# Reading Mutations at a Nanobody Interface

The target is a DUF1801 domain-containing protein from Actinomycetes, and the binder is a nanobody; residues are numbered sequentially along each chain shown.

Target sequence: MGTVDDYLAGLEPADADLVGRIYAVARTVAPQAEQGTSYGMPALLFRGKGLLAVMRARKHIGVYPFSAAAVEAVADRLTGIDHAKGTIRLPPDQPIDEELVRALVTARLAQIDGR

Starting nanobody: QVQLVETGGGLVQAGGSLRLSCAASGNTSNIVTMGWYRQAPGKQRELVAAIIDDGVTYYADSVQGRFTISRDNAKNAVYLQMNSLTPEDTAVYFCNAISAPDGDWADEYDYWGQGTQVTVSS

Folding the sequences together gives this model.
């Protein structure tokens, strides 16, 4: 049992579907990623580094690529989407932008691999 | 440099409650995560609860529904309300803070308090 799987099992079904879809898309880009804990959150890890954490907050879905550069790499897809240097806050009532997720994870993987 | 000071530990009977407090001081402007870990004798340190500055909370399964983490950003403080305590909650509780200057998360910005003992008697 992995940390992400355990986290998803504790979510309400609609939230588990949304958050789970983000992780599923991330795994298509990084199929070798392992589950673990990074900075106090269940997360996907790649080569021992935090790749992506996705958490359901009260008013949003928090997406944490652990990298300001990764967020900047997808800035064109973040028009109208709340975000900070290392965090994206997705609306919890909208379909997941899967291309955003792919681009974000691709950018973070490149950093972990040595850029 | 960030300094963390825990208070609120002590001895309590099973079924009782305690509230732990942790205050951060020093260069606190980039703290993004605060939380509580615990370590019982002979066991590894484990996460209890965390709160990220955007309001996300995460709890270990063993404390879900009994413990509540909260944060006062103006005071750079985090609190752990611990209800329905059992002897299995006995441990040293450590405050943790993580800084992410410029949005980059790195291990050298991971700060720990000295710990506060919580003992739950039957």
């Amino acid at each position: 049992m992995g940390t992400v799987d355990d986290y998803l099992a504790g979510l309400e079904p609609a939230d588990a579907d949304l958050v789970g879809r983000i992780y599923a898309v991330a795994r298509t880009v990084a199929p070798q990623a392992e589950q673990g804990t990074s900075y106090g959150m269940p997360a996907l890890l790649f080569r021992g580094k935090g790749l992506l954490a996705v958490m359901r907050a009260r008013k949003h879905i928090g997406v944490y690529p652990f990298s300001a550069a990764a967020v900047e790499a997808v800035a064109d897809r973040l028009t109208g989407i709340d975000h900070a240097k290392g965090t994206i806050r997705l609306p919890p009532d909208q379909p997941i932008d899967e291309e955003l997720v792919r681009a974000l994870v691709t950018a973070r993987l490149a950093q972990i691999d040595g850029r | 440099q960030v300094q963390l000071v825990e208070t609120g530990g002590g001895l309590v009977q099973a079924g009782g409650s305690l509230r732990l407090s942790c205050a951060a001081s020093g260069n606190t402007s980039n703290i993004v995560t605060m939380g509580w870990y615990r370590q019982a004798p002979g066991k590894q340190r484990e996460l209890v609860a965390a709160i990220i500055d955007d309001g996300v909370t995460y709890y270990a399964d063993s404390v879900q529904g009994r413990f509540t983490i909260s944060r006062d950003n103006a005071k750079n403080a985090v609190y752990l309300q611990m209800n329905s305590l059992t002897p299995e909650d006995t441990a040293v509780y450590f405050c943790n803070a993580i800084s992410a200057p410029d949005g980059d998360w790195a291990d050298e910005y991971d700060y720990w308090g000295q710990g506060t003992q919580v003992t739950v008697s039957s």

All structures and binding effects below were computed, not measured, and any of them could be mistaken.

## 1. D54N

The starting design was the first incumbent. Its Asp54, in CDR2, hydrogen-bonded to the target's His60 and Tyr64 and formed a salt bridge with the target's Arg89. The mutation put asparagine there, a side chain of nearly the same size but without the charge.

The variant was predicted to be deleterious, so the incumbent stayed. No interface could be modelled with confidence, which leaves no new contacts to compare. Since size hardly changed, the lost negative charge opposite Arg89 is the likely reason.

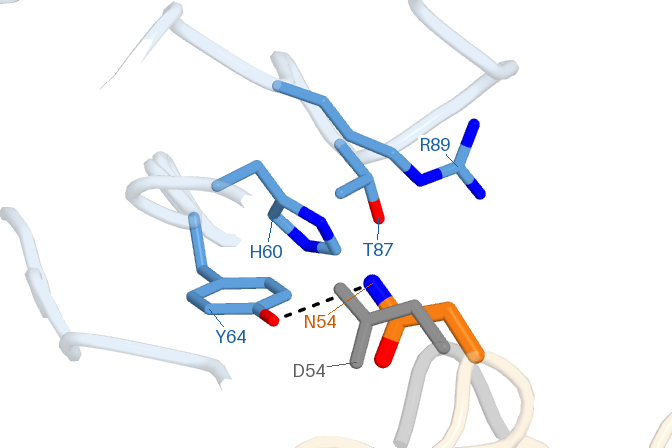
Close-up of D54N, with the old side chain in gray, the new one in orange and the target's His60, Tyr64, Thr87 and Arg89 in blue. Dashes in these pictures mark polar contacts in a single prediction; some don't hold up in repeat predictions, and the text doesn't count them.

## 2. T33D

Thr33 sits in CDR1, where it made only slight contact with the target's Tyr39. The mutation replaced this small, neutral, polar residue with a negatively charged aspartate.

Predicted binding was weaker, and the incumbent was kept. The model again gave no reliable placement of the variant on the target. An added charge beside an aromatic ring, with no partner identified for it, may have been the cost.

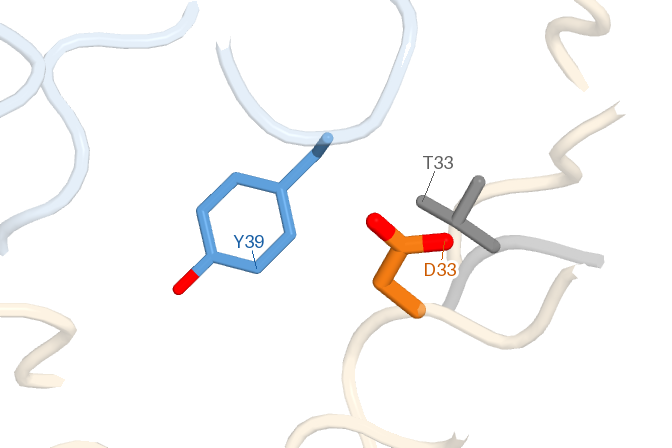
Close-up of T33D, with the target's Tyr39.

## 3. D54Y

This variant returned to Asp54 in the same incumbent, with its hydrogen bonds to the target's His60 and Tyr64 and its salt bridge to Arg89. Tyrosine is much larger than aspartate and uncharged, though it can still hydrogen-bond.

The predicted effect was negative, and the starting design remained the incumbent. The modelled interface was too uncertain to read contacts from. Like asparagine, tyrosine could not supply the negative charge that faced Arg89, which probably counted against it.

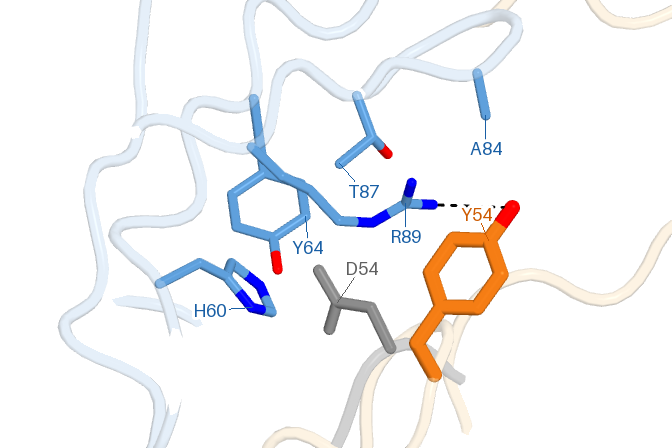
Close-up of D54Y, with the target's His60, Tyr64, Ala84, Thr87 and Arg89.

## 4. W105E

Trp105, in CDR3, packed its broad aromatic side chain on the target's Tyr39, Met41 and Phe66. The mutation exchanged it for glutamate, which is smaller, flexible and negatively charged.

The variant was predicted to destabilize the complex, and the incumbent did not change. No dependable pose emerged. A charged side chain is a poor substitute for an aromatic one against two aromatic residues and a methionine, so the loss of nonpolar surface is a reasonable inference.

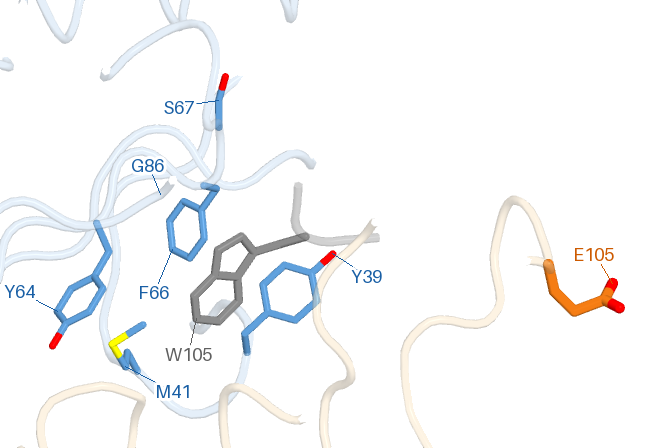
Close-up of W105E, with the variant laid onto the earlier design's pose and the target's Tyr39, Met41, Tyr64, Phe66, Ser67 and Gly86 drawn.

## 5. D54Y/W105F

Two mutations came together here. D54Y again removed the aspartate that bonded to the target's His60, Tyr64 and Arg89, while W105F kept an aromatic ring over Tyr39, Met41 and Phe66 but made it smaller.

Predicted affinity fell, and the incumbent held its place. Neither new side chain could be placed with confidence. D54Y had already been predicted to be deleterious alone, so it may account for the result; what W105F contributed cannot be separated out.

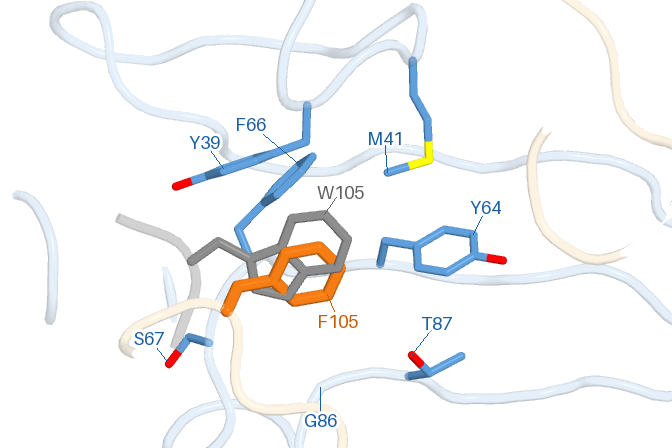
Close-up of W105F, with the target's Tyr39, Met41, Tyr64, Phe66, Ser67, Gly86 and Thr87.

## 6. I52L/S99R

Ile52, in CDR2, packed on the target's Met41 and Tyr64. Leucine has the same number of carbons, branched one position further out. Ser99, in CDR3, had no steady contact with the target, and its mutation introduced a long, positively charged arginine.

The pair was predicted to be beneficial, and this variant became the incumbent. Leu52 packed on the same two target residues, and Arg99 still found no steady partner. The binder's Asp61 now lay close to the target's Asp6, a pairing of like charges that would not be expected to help. The contacts therefore do not explain the gain, and it cannot be assigned to either mutation.

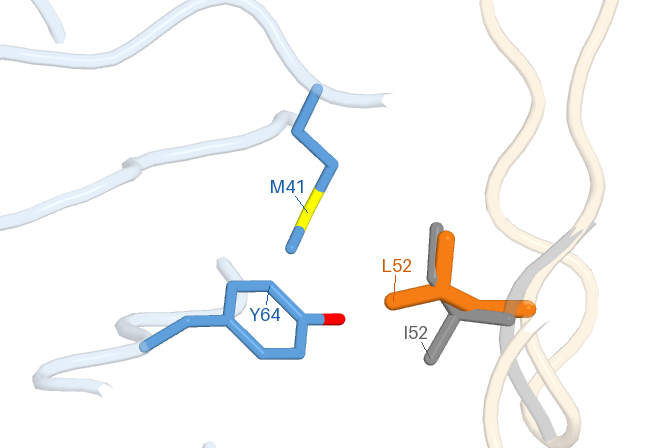
Close-up of I52L, with the target's Met41 and Tyr64.

## 7. A106D/D110Y

Both mutations fell in CDR3. Ala106 made a hydrogen bond to the target's Tyr39 through its backbone, and its small side chain gave way to a charged aspartate. Asp110 had no steady contact and became tyrosine, trading a charge for an aromatic ring.

Predicted binding was much stronger, and the variant became the incumbent. Asp106 formed salt bridges with the target's Lys49 and Arg108, plus a backbone-to-backbone hydrogen bond with Phe66. Tyr110 touched Tyr39 only lightly. Elsewhere, the binder's Val32 and Thr33 packed on Tyr39, and Thr33 also hydrogen-bonded to its backbone, while Gly103 lost its backbone hydrogen bond with the target's Ala68. A negative charge facing two positive ones probably helped, but the mutations were not tested apart.

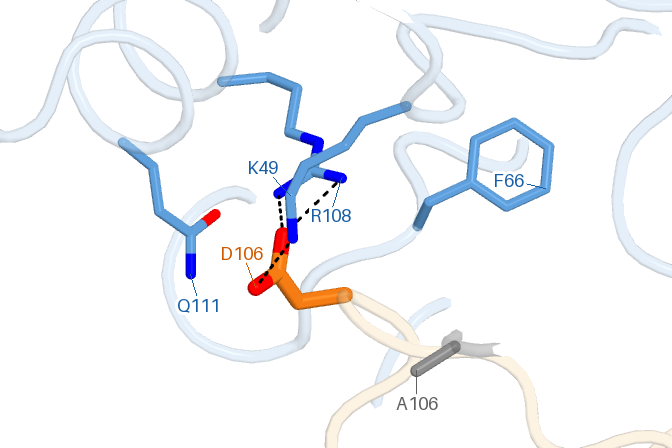
Close-up of A106D, with the old binder laid onto the new pose and the target's Lys49, Phe66, Arg108 and Gln111 drawn.

## 8. D107H

Asp107, the next residue along CDR3, made a backbone hydrogen bond to the target's Tyr39 and a salt bridge with Lys49. Histidine removed that negative charge and brought in a polar ring.

The mutation was predicted to stabilize the complex, and the variant became the incumbent. Yet the listed contacts thinned: His107 met Tyr39 only slightly, the neighbouring Asp106 lost its salt bridge with Lys49 and its backbone hydrogen bond with Phe66, and Trp105 no longer packed on the target's Tyr64. Asp106 did keep its salt bridge with Arg108. Nothing in these contacts accounts for the improvement.

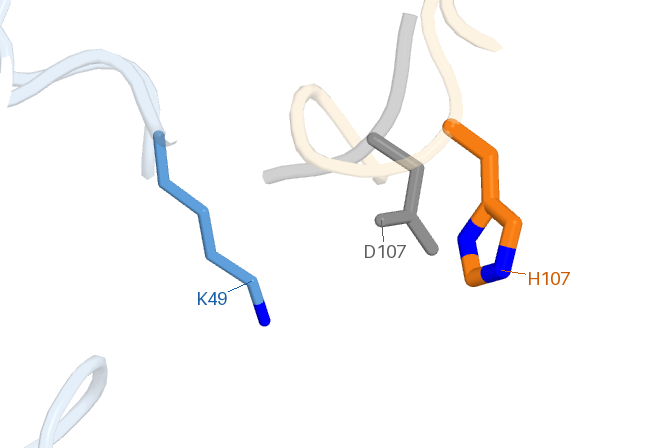
Close-up of D107H, with the target's Lys49.

## 9. Y58I/E108G

Tyr58, in CDR2, packed on the target's Tyr7, Pro42 and Met55. The binder's Glu108, in CDR3, hydrogen-bonded to Ser38 and, through its side chain, to the backbone of Tyr39, on which it also packed. Isoleucine took away a ring and a hydroxyl; glycine took away a whole side chain.

The variant was predicted to be strongly deleterious, and the incumbent stayed. Ile58 turned to the target's Gly40 and Met41, Gly108 kept only a light touch on Tyr39, and Thr33 and Ala50 lost their packing on Tyr39 and Gly40. Glycine has no side chain with which to replace glutamate's hydrogen bonds, a likely part of the loss, though the two mutations cannot be separated.

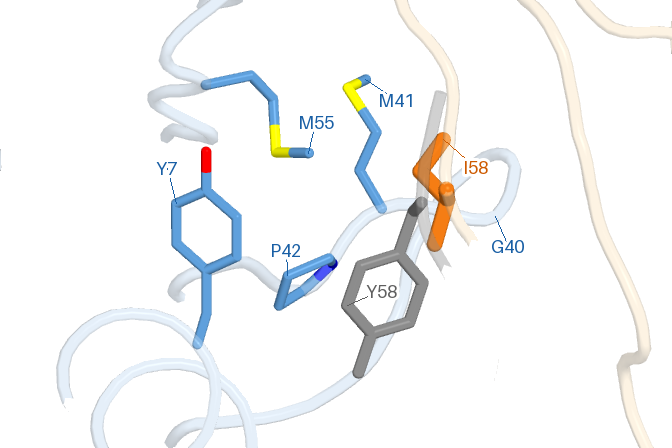
Close-up of Y58I, with the target's Tyr7, Gly40, Met41, Pro42 and Met55.

## 10. I98K/Y110F

Ile98, in CDR3, packed on the target's Tyr39, and lysine replaced its compact nonpolar side chain with a long, charged one. Tyr110 touched Tyr39 lightly, and phenylalanine differed from it only by the missing hydroxyl.

Predicted affinity fell, so the incumbent was retained. Lys98 still packed on Tyr39, whereas Phe110 had no steady contact. Placing a positive charge where a nonpolar side chain had been may have been costly, but the share of each mutation is unknown.

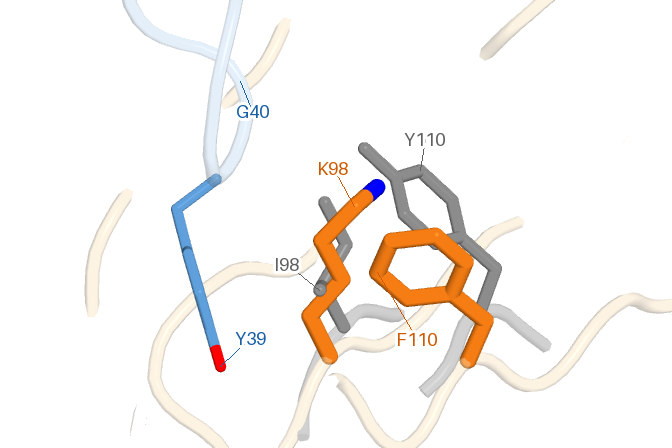
Close-up of I98K and Y110F, with the target's Tyr39 and Gly40.

## 11. A100W

Ala100, in CDR3, packed on the target's Tyr39 with one of the smallest side chains available. The mutation introduced tryptophan, the largest.

The predicted effect was strongly negative, and the incumbent remained. Trp100 actually reached more of the target, packing on both Tyr39 and Phe66, and the binder's Val56 gained packing on Ala57. In exchange, Tyr58 lost its contacts with the target's Tyr7 and Met55. The extra bulk probably disturbed the fit elsewhere, which shows that more contact at one position need not mean a better prediction overall.

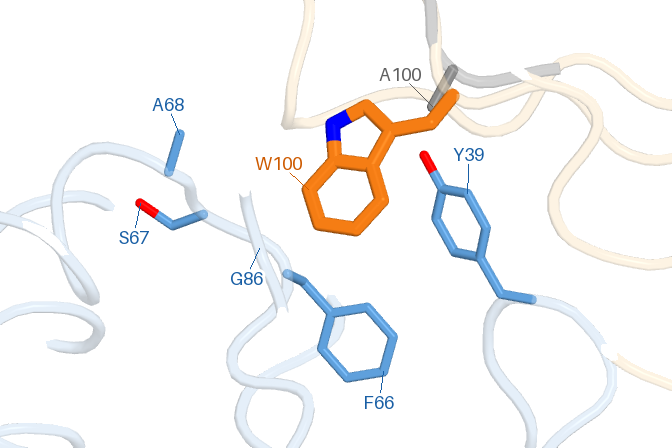
Close-up of A100W, with the target's Tyr39, Phe66, Ser67, Ala68 and Gly86.

## 12. L52F/R99K

Leu52 packed on the target's Met41 and Tyr64, and phenylalanine offered a larger, aromatic side chain in its place. Arg99 brushed against Tyr39, and lysine preserved its positive charge.

This variant was predicted to destabilize the complex severely, leaving the incumbent in place. Phe52 kept both earlier contacts and added Tyr39, Lys99 still touched Tyr39 lightly, and the binder's Asp106 packed on the target's Lys49. Nothing listed was lost, so the contacts do not explain the result, nor do they show which mutation was responsible.

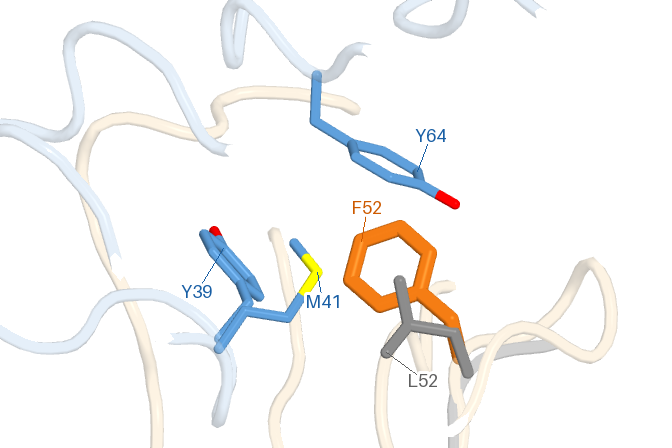
Close-up of L52F, with the target's Tyr39, Met41 and Tyr64.

## 13. L52I/I98V

One mutation restored the starting isoleucine at position 52, where leucine packed on the target's Met41 and Tyr64. The other shortened Ile98, which packed on Tyr39, to valine, still nonpolar but one carbon smaller.

Predicted binding was far weaker, and the incumbent was unchanged. Ile52 kept Met41 but not Tyr64, while Val98 still packed on Tyr39. Asp54 regained a salt bridge with the target's Arg89, which evidently did not compensate in the prediction. The changed shape at position 52 may have mattered, but valine's part remains unresolved.

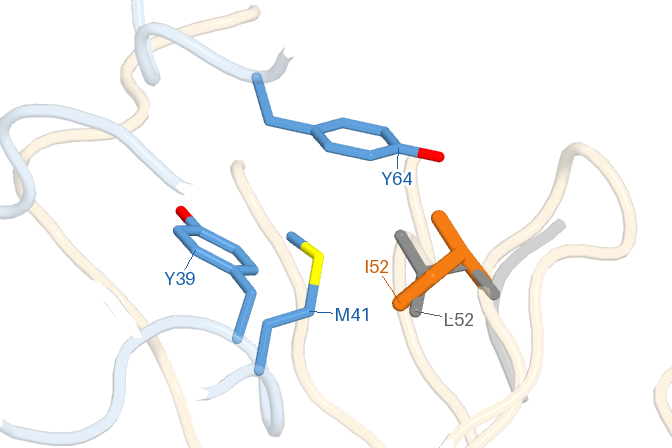
Close-up of L52I, with the target's Tyr39, Met41 and Tyr64.

## 14. E108M

The binder's Glu108 hydrogen-bonded to the target's Ser38 and to the backbone of Tyr39, while also packing on Tyr39. Methionine is of similar length but uncharged and nonpolar, and here it was the only change.

The mutation was predicted to be strongly deleterious, and the incumbent stood. The variant's interface could not be modelled reliably. Methionine can fill space, but it is a poor replacement for glutamate's hydrogen bonds, and their loss is the likely reason.

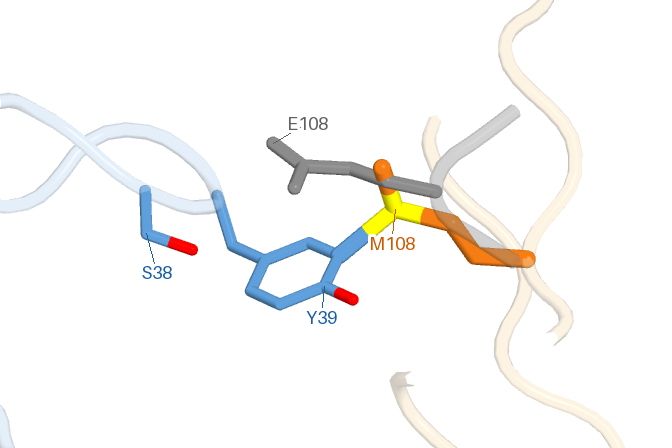
Close-up of E108M, with the target's Ser38 and Tyr39.

## 15. W105R

In this incumbent, Trp105 packed on the target's Tyr39 and Phe66 and made a backbone hydrogen bond to Tyr39. Arginine brought length and a positive charge but no aromatic ring.

Predicted binding was weaker, and the incumbent was kept. Arg105 still packed on Tyr39 and Phe66, but the backbone hydrogen bond was gone. Asp106 gained packing and a salt bridge with the target's Lys49. The loss of tryptophan's broad aromatic surface probably outweighed that gain.

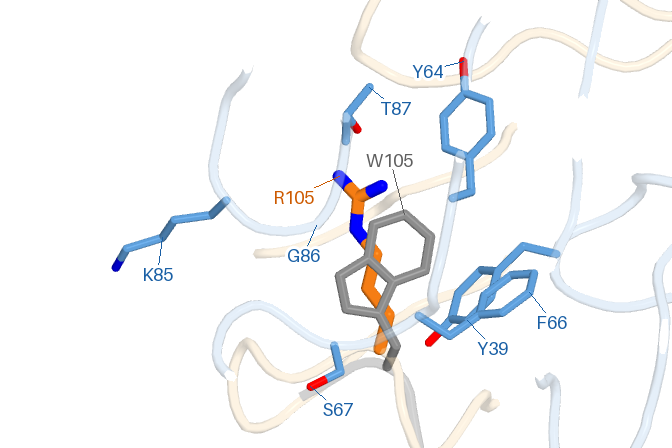
Close-up of W105R, with the target's Tyr39, Tyr64, Phe66, Ser67, Lys85, Gly86 and Thr87.

## 16. R99A

Arg99 made only slight contact with the target's Tyr39. Alanine removed nearly all of the side chain, along with its positive charge.

The variant was predicted to be deleterious, and the incumbent remained. Ala99 touched Tyr39 just as lightly, with no other change noted. The contacts leave this result unexplained, although they do show that a residue with little direct contact can still affect the prediction.

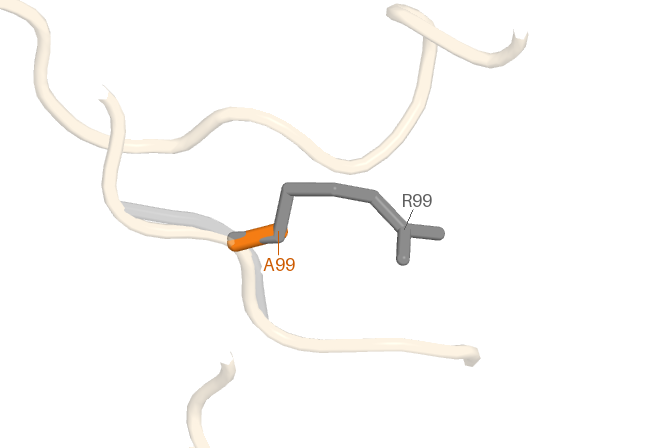
Close-up of R99A, where no target residue is close enough to be drawn.

## 17. Y110W

Tyr110 had a light contact with the target's Tyr39. Tryptophan kept the aromatic character but was larger and lacked the hydroxyl.

The predicted effect was negative, and the incumbent was not replaced. Trp110 had no steady contact with the target. The larger ring system may have fitted less well, though losing so slight a contact is thin evidence.

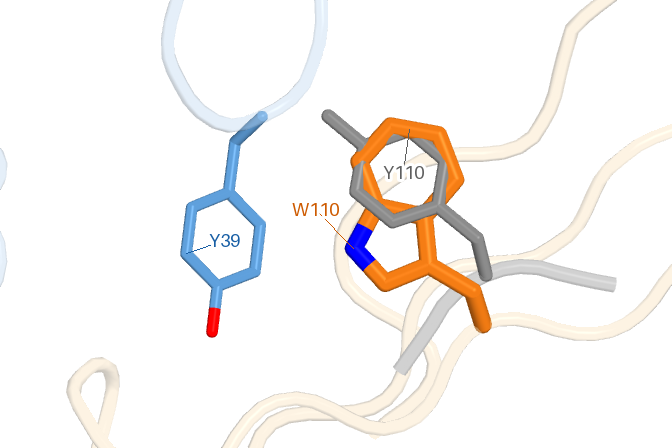
Close-up of Y110W, with the target's Tyr39.

## 18. T33F/Y58L

In the incumbent, Thr33 packed on the target's Tyr39 and hydrogen-bonded to its backbone through the side chain. Tyr58 packed on Tyr7, Pro42 and Met55. Phenylalanine and leucine made both positions purely nonpolar.

Predicted affinity fell sharply, and the incumbent was retained. The whole pose shifted. Phe33 still packed on Tyr39, but without the hydrogen bond, and Leu58 moved to Gly40 and Met41. Asp54 gained a hydrogen bond to the target's His60 and packing on His60 and Arg89, while Val32, Ala50 and Ala100 lost their packing. Neither phenylalanine nor leucine can make a side-chain hydrogen bond, which may have contributed, but the two effects cannot be divided.

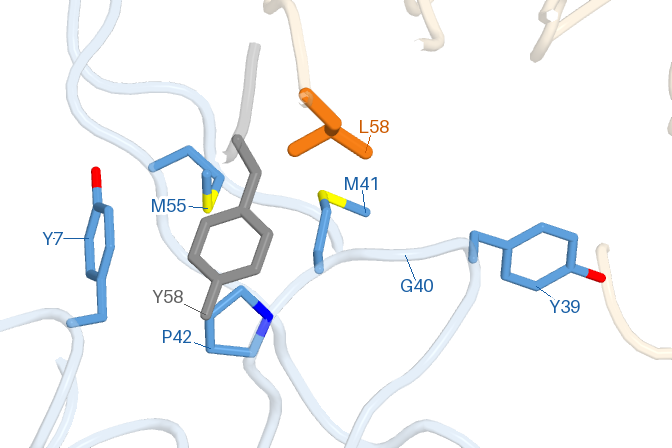
Close-up of Y58L, with the target's Tyr7, Tyr39, Gly40, Met41, Pro42 and Met55.

## The final design

The last incumbent, the variant from trial 8, was the overall best. It carried I52L, S99R, A106D, D107H and D110Y, and was predicted to bind far more strongly than the starting design.

Final nanobody: QVQLVETGGGLVQAGGSLRLSCAASGNTSNIVTMGWYRQAPGKQRELVAAILDDGVTYYADSVQGRFTISRDNAKNAVYLQMNSLTPEDTAVYFCNAIRAPDGDWDHEYYYWGQGTQVTVSS

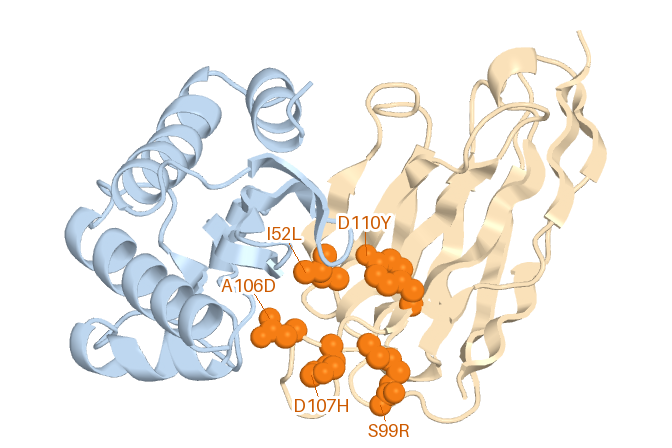
The whole final complex, with the target in pale blue, the binder in pale orange and the side chains that differ from the start as orange spheres.

## What this target wants from a binder

The predictions favor a mostly nonpolar surface gathered around the target's Tyr39, with a few well-placed polar and charged groups. In CDR3, tryptophan at 105 is favored against Tyr39 and Phe66: glutamate and arginine were each worse alone, while phenylalanine was tested only beside D54Y. Glutamate at 108 has the clearest polar role, bonding to Ser38 and the backbone of Tyr39; methionine alone was far worse. Position 100 should stay small, since tryptophan was far worse there.

Aspartate at 106 suits the positively charged Arg108, although its benefit was never separated from that of D110Y. Histidine at 107 and arginine at 99 are favored by single mutations, for reasons the contacts do not reveal. Tyrosine at 110 was preferred to tryptophan, and perhaps to phenylalanine.

In CDR2, aspartate at 54 is favored over asparagine and tyrosine, both tested in the starting design. Leucine at 52 appears to suit Met41 and Tyr64, and tyrosine at 58 to suit Tyr7, Pro42 and Met55, but every test at those two positions included a second mutation. The same caution applies to isoleucine at 98, which packs on Tyr39. In CDR1, threonine at 33 combines packing with a hydrogen bond, and aspartate is best avoided there.

The broader advice is to match charge with opposite charge, to keep aromatic and nonpolar side chains against Tyr39, Met41 and Phe66, and to be wary of added bulk, even when it brings new contacts.